The target is a nucleotidyltransferase domain-containing protein from an unclassified Treponema.

Target sequence: MDTPSLDPVIATLLAELRASLGPAIREVWLFGSRARGDAQDGSDYDLLVVANGEVSDLKRKVQDAEWACMELHNALVSSIVYTEAQWDERKQTPFGWNIQREGKLVA

Starting minibinder: MSGPYVTIRFRYREGENFDRVRIYVRMRGVSRRTRRRIERRVEKVKKSLLYYSGLIDLEEFREYIERKAEFLAFHLKRNFGVDRVEFDIEEID

Backbone model:
């Protein structure tokens, strides 16, 4: 059984996130078609990044990591970025329930 | 002055089913082969948007569309030789 953490694109994303955010990272979820197992060739990677910090700074650093994935793997990564407080709130929405049900925690 | 140019318009709204988002693409200076490749890539983005359109509230859905649009624009420029990509995102009735 393959896990999402063995995917080279996800490995690159996580390495970049750790380099720029370090211990500020709390959770990283894969969602979308790749988490459901119905991805087609060229499907995007949909990620949710939960981290501590100022939101605009977090989004900038995550965007840099997404660009690294495009450069190294020609892969499209689209991330949603929440602080822990935002994620705690969004866990109680239809979207949060979907991620917790279908998503795969990759960090 | 006149390299390949692509404009992408995203229109979204409250509602159910397949009318939650529409994408309109205009291309100039793009070969027939490249046009078909762009259309296929845009269709994949649309399917992802439709899947989550009923799950993400409308204000956050705009943000999700924006992330997809930004990476689509980058991909078209880097991998399909498109010189300029412009997009806009607008809520409709």
């Amino acid at each position: 059984m393959d896990t999402p953490s063995l995917d080279p694109v996800i490995a690159t994303l996580l390495a970049e996130l750790r380099a720029s955010l370090g211990p500020a990272i709390r959770e990283v979820w894969l969602f979308g078609s790749r988490a459901r197992g119905d991805a087609q060739d060229g499907s995007d990677y949909d990620l949710l990044v939960v981290a501590n910090g100022e939101v605009s700074d977090l989004k900038r650093k995550v965007q840099d990591a997404e660009w690294a994935c495009m450069e190294l793997h020609n892969a499209l990564v689209s991330s949603i970025v929440y602080t822990e407080a935002q994620w705690d709130e969004r866990k109680q929405t239809p979207f949060g329930w979907n991620i917790q049900r279908e998503g795969k925690l990759v960090a | 002055m006149s390299g390949p140019y692509v404009t992408i318009r995203f229109r979204y709204r409250e509602g159910e089913n397949f009318d939650r988002v529409r994408i309109y693409v205009r291309m100039r200076g793009v070969s027939r082969r490249t046009r078909r490749r762009i259309e296929r890539r845009v269709e994949k983005v649309k399917k992802s948007l439709l899947y989550y359109s009923g799950l993400i509230d409308l204000e956050e859905f705009r943000e999700y569309i924006e992330r997809k649009a930004e990476f689509l624009a980058f991909h078209l420029k880097r991998n399909f030789g498109v010189d300029r990509v412009e997009f806009d995102i607008e809520e409709i009735d």

Every structure and outcome here is a computer model's prediction, not a laboratory result.

Q: If we make Ile56Val, Phe74Lys and Arg78Gln in the binder, do we lose predicted affinity?

A: Yes, it falls steeply, and the model cannot place the binder reliably. Loop residue Ile56 rested on the target's Phe95, while Phe74 and Arg78, in the second helix, lay against the target's Trp67, Met70 and Glu71. Lysine is probably a poor substitute for a ring on a greasy patch, but the blame cannot be divided here.

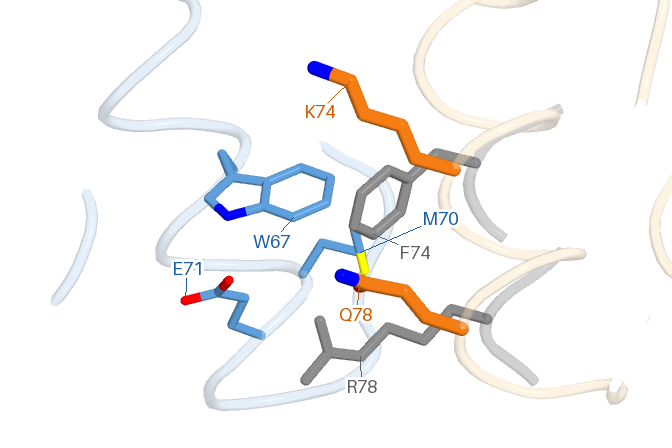
Arg78Gln and Phe74Lys near the target's Trp67, Met70 and Glu71, with old side chains gray, new ones orange and target residues blue. Each close-up shows one of several predicted models, with close polar atoms joined by dashes; the description keeps to bonds found in a majority of the models.

Q: True or false: with Ile56Val alone, the binder is predicted to bind less well than the parent sequence.

A: True, and again no dependable pose emerges. Valine is one carbon shorter than isoleucine and may fall short of the target's Phe95.

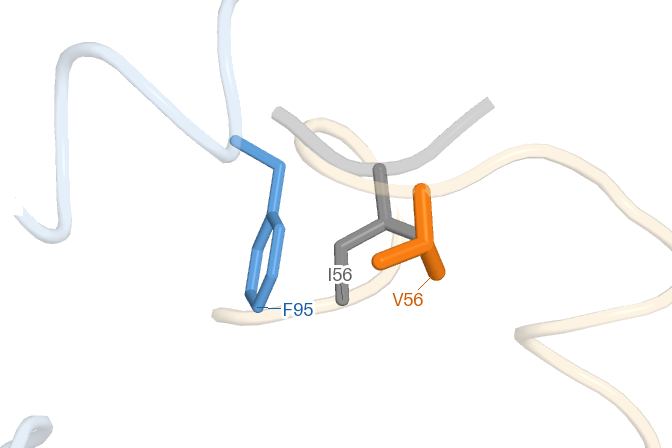
Ile56Val beside the target's Phe95.

Q: Is the predicted effect of His75Leu on affinity enhancing, neutral or detrimental?

A: Neutral, so the parent sequence stays. Both side chains lean from the second helix onto the target's Leu76, suggesting that this contact does not need histidine's polar ring.

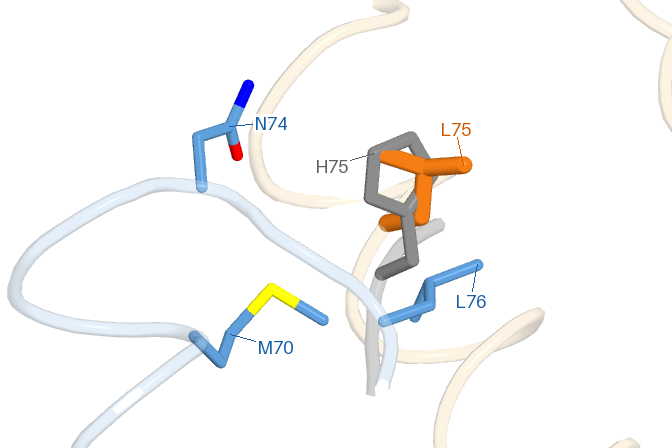
His75Leu with the target's Met70, Asn74 and Leu76.

Q: Tell me if Ile56Met compromises predicted binding.

A: It doesn't; it strengthens it, and this candidate becomes the parent sequence. Methionine keeps the contact with the target's Phe95, and its longer, flexible chain may fit the ring better. The binder's Leu55 and Tyr64 also gain packing on the target's Pro94 and Asp46, respectively, although its Arg78 leaves the target's Glu71.

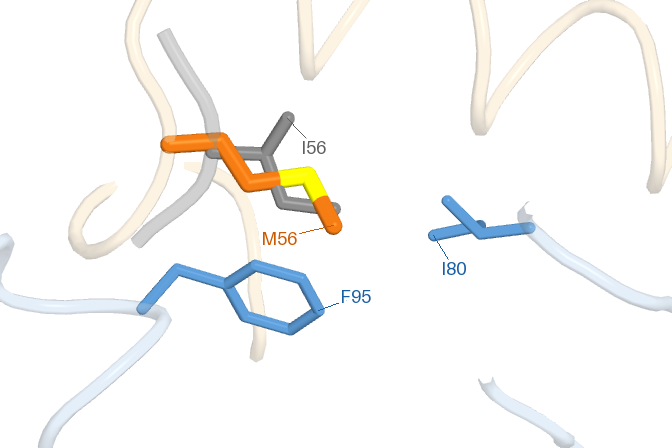
Ile56Met near the target's Ile80 and Phe95.

Q: What is your verdict on Arg41Lys, Tyr51Glu and Arg78Leu: a help, a hindrance or neither for predicted binding?

A: A hindrance, and they are dropped. In the first helix, Lys41 keeps arginine's hydrogen bond to the target's Gly42 backbone but loses its salt bridge to Asp44. Glu51 trades tyrosine's packing on the target's Arg36 and hydrogen bond to Glu102 for a salt bridge with Arg36. Leu78 touches the target's Met70 as arginine did. The binder's Tyr52 also loses its hydrogen bond to the target's Arg36, so the new charge pair may not repay the losses.

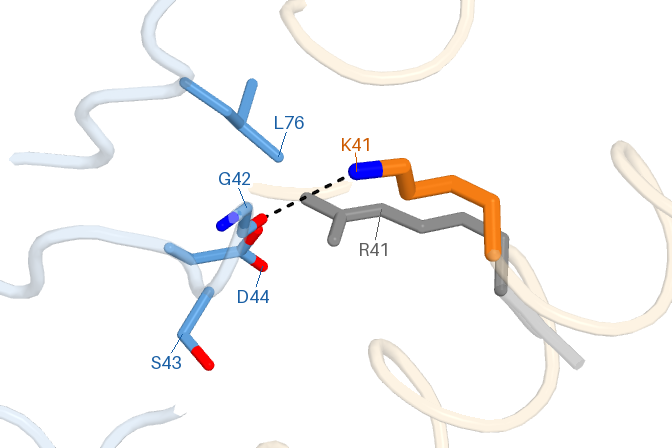
Arg41Lys with the target's Gly42, Ser43, Asp44 and Leu76.

Q: Before I order Tyr51Trp, Tyr52Trp and Glu60Gln, are they expected to hurt binding?

A: Yes, predicted binding suffers, so we leave them out. Trp51 only grazes the target's Arg36 and Asn98 and loses the bond to Glu102. Trp52 still covers the target's Phe31, Gly32 and Phe95 and adds Asn98, but gives up hydrogen bonds to the Gly32 backbone and Arg36. Gln60, in the second helix, keeps its contacts with the target's Tyr82 and Arg90. The missing tyrosine hydroxyls are a plausible cause.

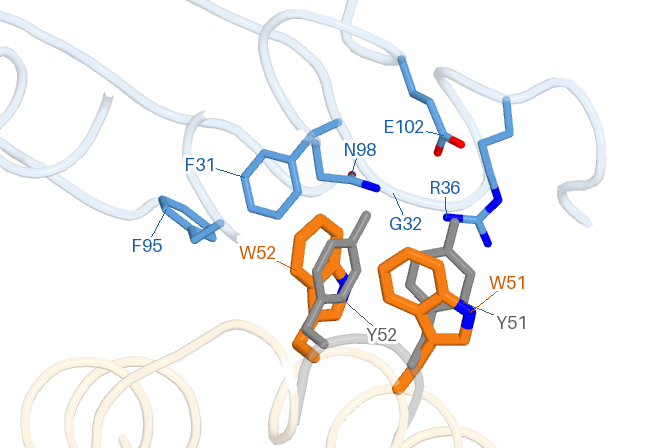
Tyr52Trp and Tyr51Trp among the target's Phe31, Gly32, Arg36, Phe95, Asn98 and Glu102.

Q: Does Leu55Phe cost us predicted affinity?

A: No, it stays about level, and we keep leucine. Either residue, in the first helix, packs against the target's Pro94, Phe95 and Asn98. The hydrogen bond to Phe95 joins two backbones and survives the swap.

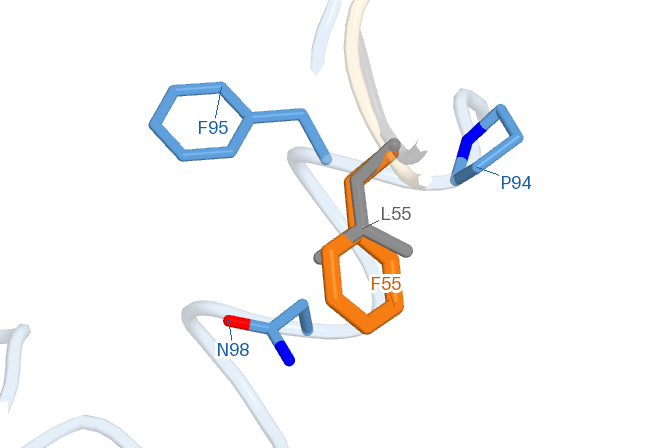
Leu55Phe against the target's Pro94, Phe95 and Asn98.

Q: True or false: Tyr52Ala leaves modelled binding weaker than that of the parent sequence.

A: True, far weaker, with no trustworthy pose, and tyrosine stays. Alanine has neither the ring that covered the target's Phe31, Gly32 and Phe95 nor the hydroxyl for hydrogen bonding. This single mutation points to Tyr52 as an anchor.

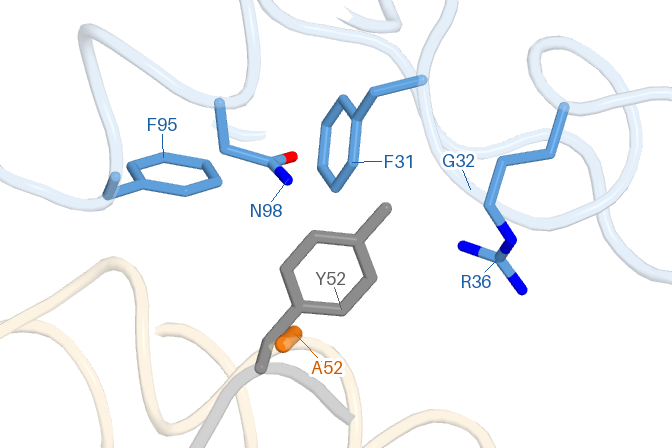
Tyr52Ala laid onto the earlier design's pose, near the target's Phe31, Gly32, Arg36, Phe95 and Asn98.

Q: How would you classify Glu60Arg, Glu63Lys and His75Gln for computed affinity: enhancing, neutral or detrimental?

A: Severely detrimental; the model finds no convincing complex, and we discard them. Glu60 met the target's Tyr82 and Arg90, Glu63 formed a salt bridge with its Lys59, and His75 touched its Leu76. Reversing both charges puts positive groups opposite positive groups, so repulsion is a likely contributor.

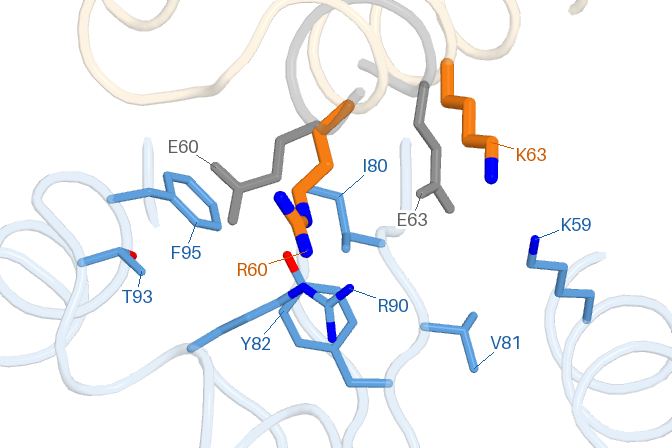
Glu60Arg and Glu63Lys with target residues including Lys59, Tyr82 and Arg90.

Q: Tell me whether Phe71Val, His75Met and Asn79His compromise predicted binding.

A: They don't; they strengthen it greatly, giving a new parent sequence. All lie along the second helix. Phe71 lay on the target's Glu66, Val77 and Ser78, whereas the smaller valine meets Met70, Leu76 and Ser78. Met75 retains the contact with the target's Leu76, and His79 packs on the target's Asn74 where asparagine made a hydrogen bond. The helix may now sit more snugly, though the credit belongs to the group.

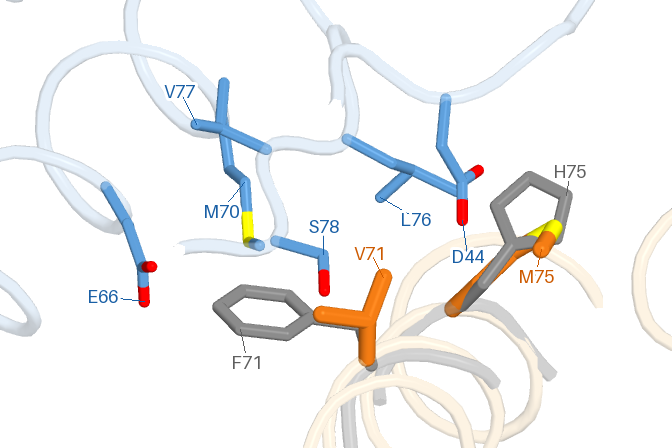
Phe71Val and His75Met near target residues including Glu66, Met70, Leu76 and Ser78.

Q: Is Met27Ile a help, a hindrance or neither for modelled binding?

A: A help, and it joins the parent sequence. Neither side chain on this binder strand holds a lasting contact with the target, and the binder's Leu55 even loses the target's Pro94, so contacts do not explain the gain. Isoleucine favors strands and might steady the fold.

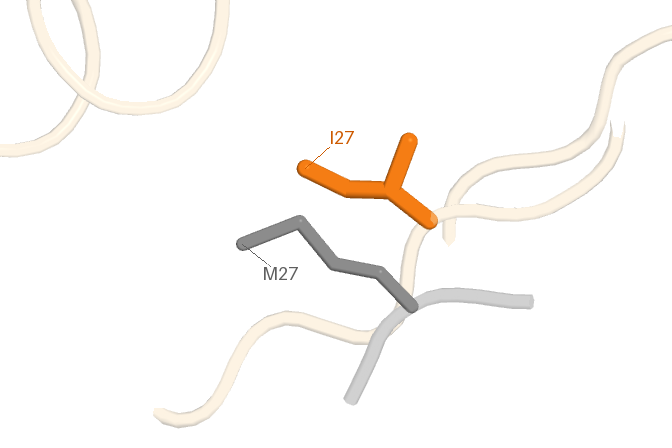
Met27Ile, with no target residue close enough to draw.

Q: Before Arg41Ile, Met56Val and Leu72Ile go on the order sheet, do they hurt predicted binding?

A: Yes, badly; the pose becomes uncertain, and we pass on them. Arg41 bonded to the backbone of the target's Gly42 and Asn74, which isoleucine's side chain cannot do. Met56 rested on the target's Phe95, and Leu72, in the second helix, on its Leu76. Valine at 56 has already fared poorly alone, but the others may add to the loss.

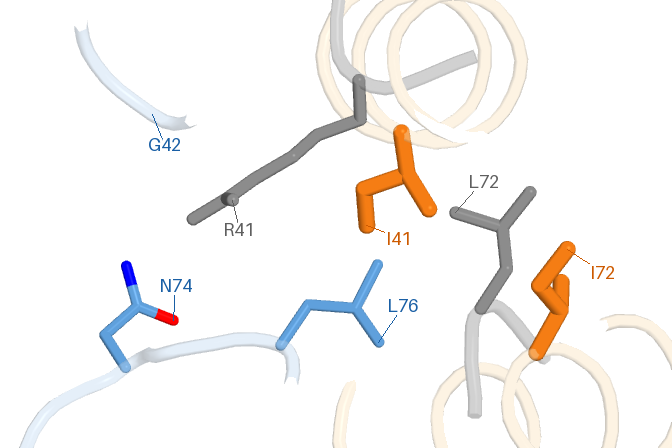
Arg41Ile and Leu72Ile with the target's Gly42, Asn74 and Leu76.

Q: If we make Lys44Glu, Tyr64Phe and Arg67Lys, does predicted affinity fall?

A: No, it rises, and all three enter the parent sequence. In the first helix, Glu44 exchanges lysine's hydrogen bond to the target's Asp41 backbone for one to Ser43, and packs on Gly42 and Ser43. In the second, Phe64 keeps the target's Phe31 and Ile80 but releases Asp46, which now bonds to the binder's Ser48. Where Arg67 only brushed the surface, lysine forms a salt bridge with the target's Glu66 and lies along Ser78 and Ser79. Better-matched polar partners may explain the shared gain.

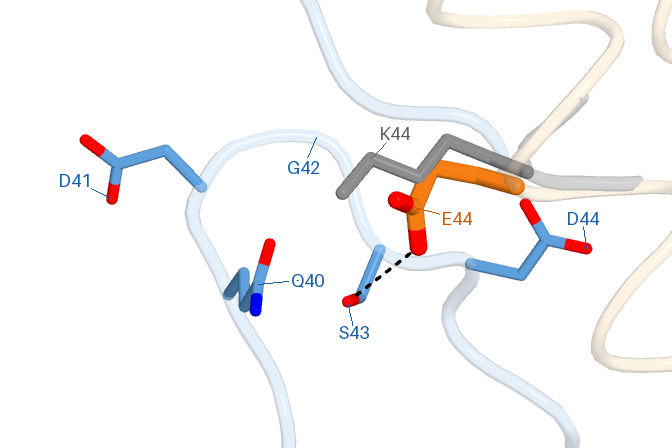
Lys44Glu beside the target's loop from Gln40 to Asp44.

Q: True or false: with Glu60Asp, predicted binding falls below that of the parent sequence.

A: False; it is about as good, and we retain glutamate. The shorter aspartate loses packing on the target's Arg90 but preserves the salt bridge, suggesting that length matters little here.

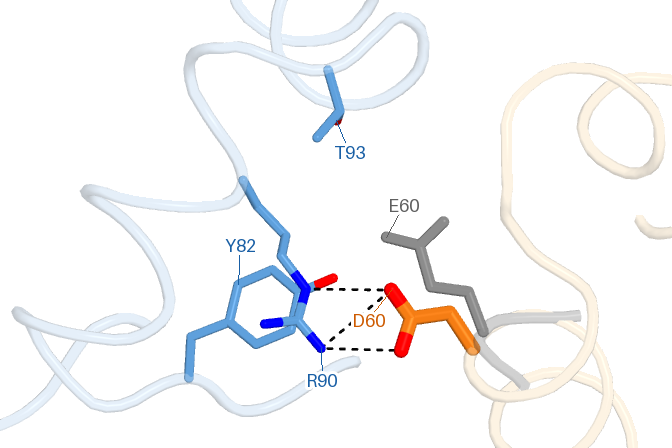
Glu60Asp near the target's Tyr82, Arg90 and Thr93.

Q: Are Glu14Lys, Asp57Ile and Glu91Asn enhancing, neutral or detrimental to computed affinity?

A: Neutral, and they are not kept. None of these loop and strand positions had a persistent target contact, and afterward only Ile57 skims the target's Arg90, which probably explains the lack of effect.

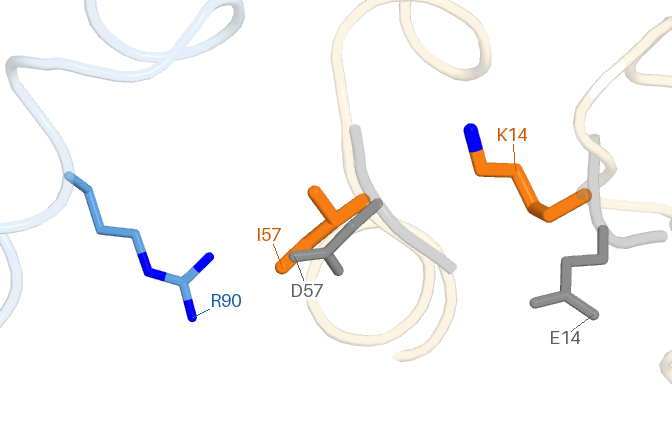
Asp57Ile and Glu14Lys, with the target's Arg90.

Q: Tell me if His79Tyr compromises modelled binding.

A: Yes, it weakens in the model, so histidine stays. His79 bonded to the backbone of the target's Met70 and His73 and packed on Asn74. Tyrosine loses the His73 bond while adding packing on Met70 and a bond to Asn74. Meanwhile, the binder's Arg41 loses its hydrogen bonds to that asparagine, so the larger ring may disrupt a neighboring network.

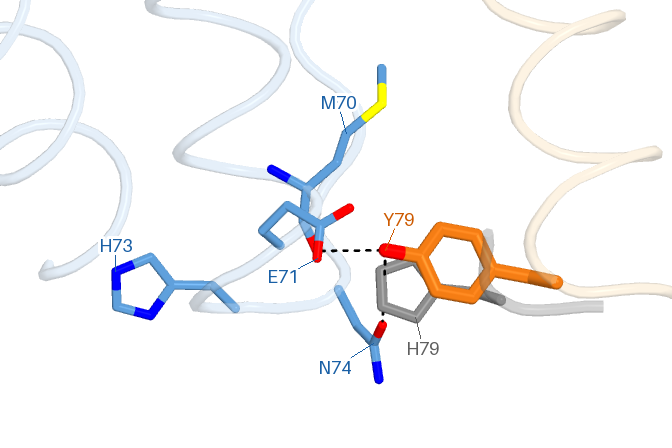
His79Tyr with the target's Met70, Glu71, His73 and Asn74.

Q: Your verdict on Ser48Glu, Leu50Asn and Asp57Ile: do they help predicted binding, hinder it or neither?

A: They hinder it and are set aside. Ser48, in the first helix, bonded to the target's Asp46. Glutamate reaches the target's Ser33 and forms a salt bridge with Arg36, but brings its negative charge close to Asp46, which may outweigh those gains. Asn50 stays clear of the target, as leucine did, and Ile57 hardly reaches the target's Arg90. The binder's Arg41 again loses the target's Asn74.

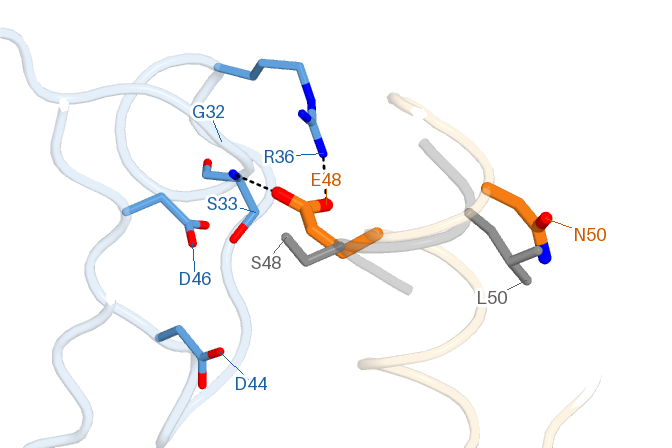
Ser48Glu and Leu50Asn near the target's Gly32, Ser33, Arg36, Asp44 and Asp46.

Q: Before I order Asp57Ile, Glu66Gln and Asp93Asn, are they predicted to hurt binding?

A: No, they are essentially neutral, and the parent sequence stands. These binder positions, two in loops and one in the second helix, have no regular target partner before or after. Contacts gained by the binder's Glu60 and Glu63 may offset packing lost by its Leu55.

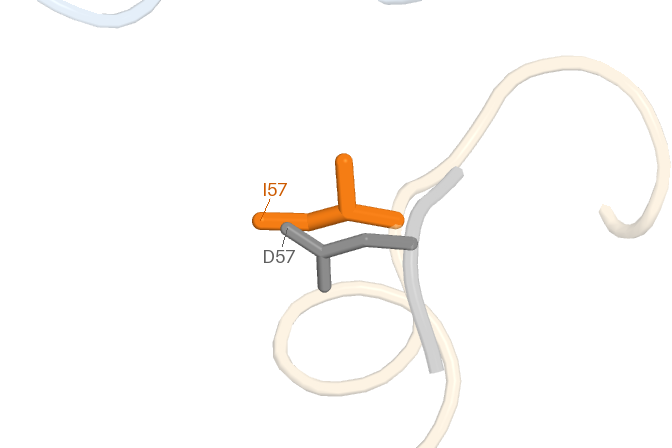
Asp57Ile, with no target residue near enough to show.

The best design carries Met27Ile, Lys44Glu, Ile56Met, Tyr64Phe, Arg67Lys, Phe71Val, His75Met and Asn79His. It is predicted to bind far better than the starting design, with a confidently modelled interface.

Final sequence: MSGPYVTIRFRYREGENFDRVRIYVRIRGVSRRTRRRIERRVEEVKKSLLYYSGLMDLEEFREFIEKKAEVLAFMLKRHFGVDRVEFDIEEID

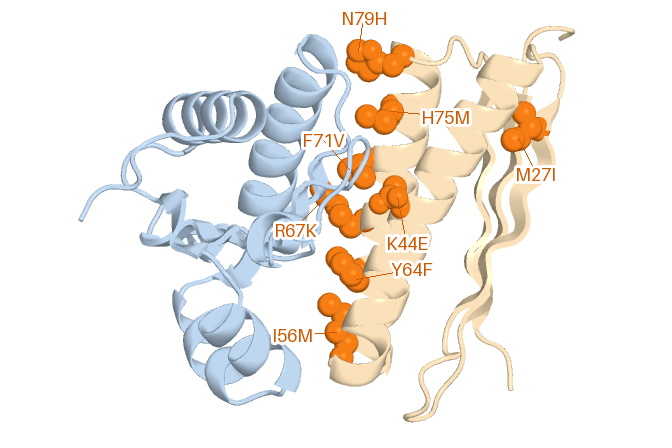
The final complex, with the target pale blue, the binder pale orange and side chains that differ from the start as orange spheres.

The predictions favor a binder that covers two hydrophobic patches on this target. Around the target's Phe31, Ile80 and Phe95, they favor tyrosine at binder position 52, leucine or phenylalanine at 55, methionine at 56 and a ring at 64. Around the target's Trp67, Met70 and Leu76, the favored arrangement is the binder's compact Val71 with Leu72, Phe74 and Met75, although the support comes from grouped mutations.

The modelled polar contacts call for matching partners. The binder's Tyr51 bonds to the target's Glu102, Glu44 to Ser43 and Ser48 to Asp46, while its Arg41 and His79 both engage the target's Asn74. An acidic residue at binder position 60 suits the target's Arg90, and basic ones at 67, 68 and 78 face the target's Glu66, Asp44 and Asp46, and Glu71.

Single mutations argue against alanine at binder position 52, valine at 56 and tyrosine at 79. Grouped ones caution, less firmly, against replacing the binder's Tyr51 or Arg41, and against placing like charges opposite the target's Asp46, Lys59 or Arg90.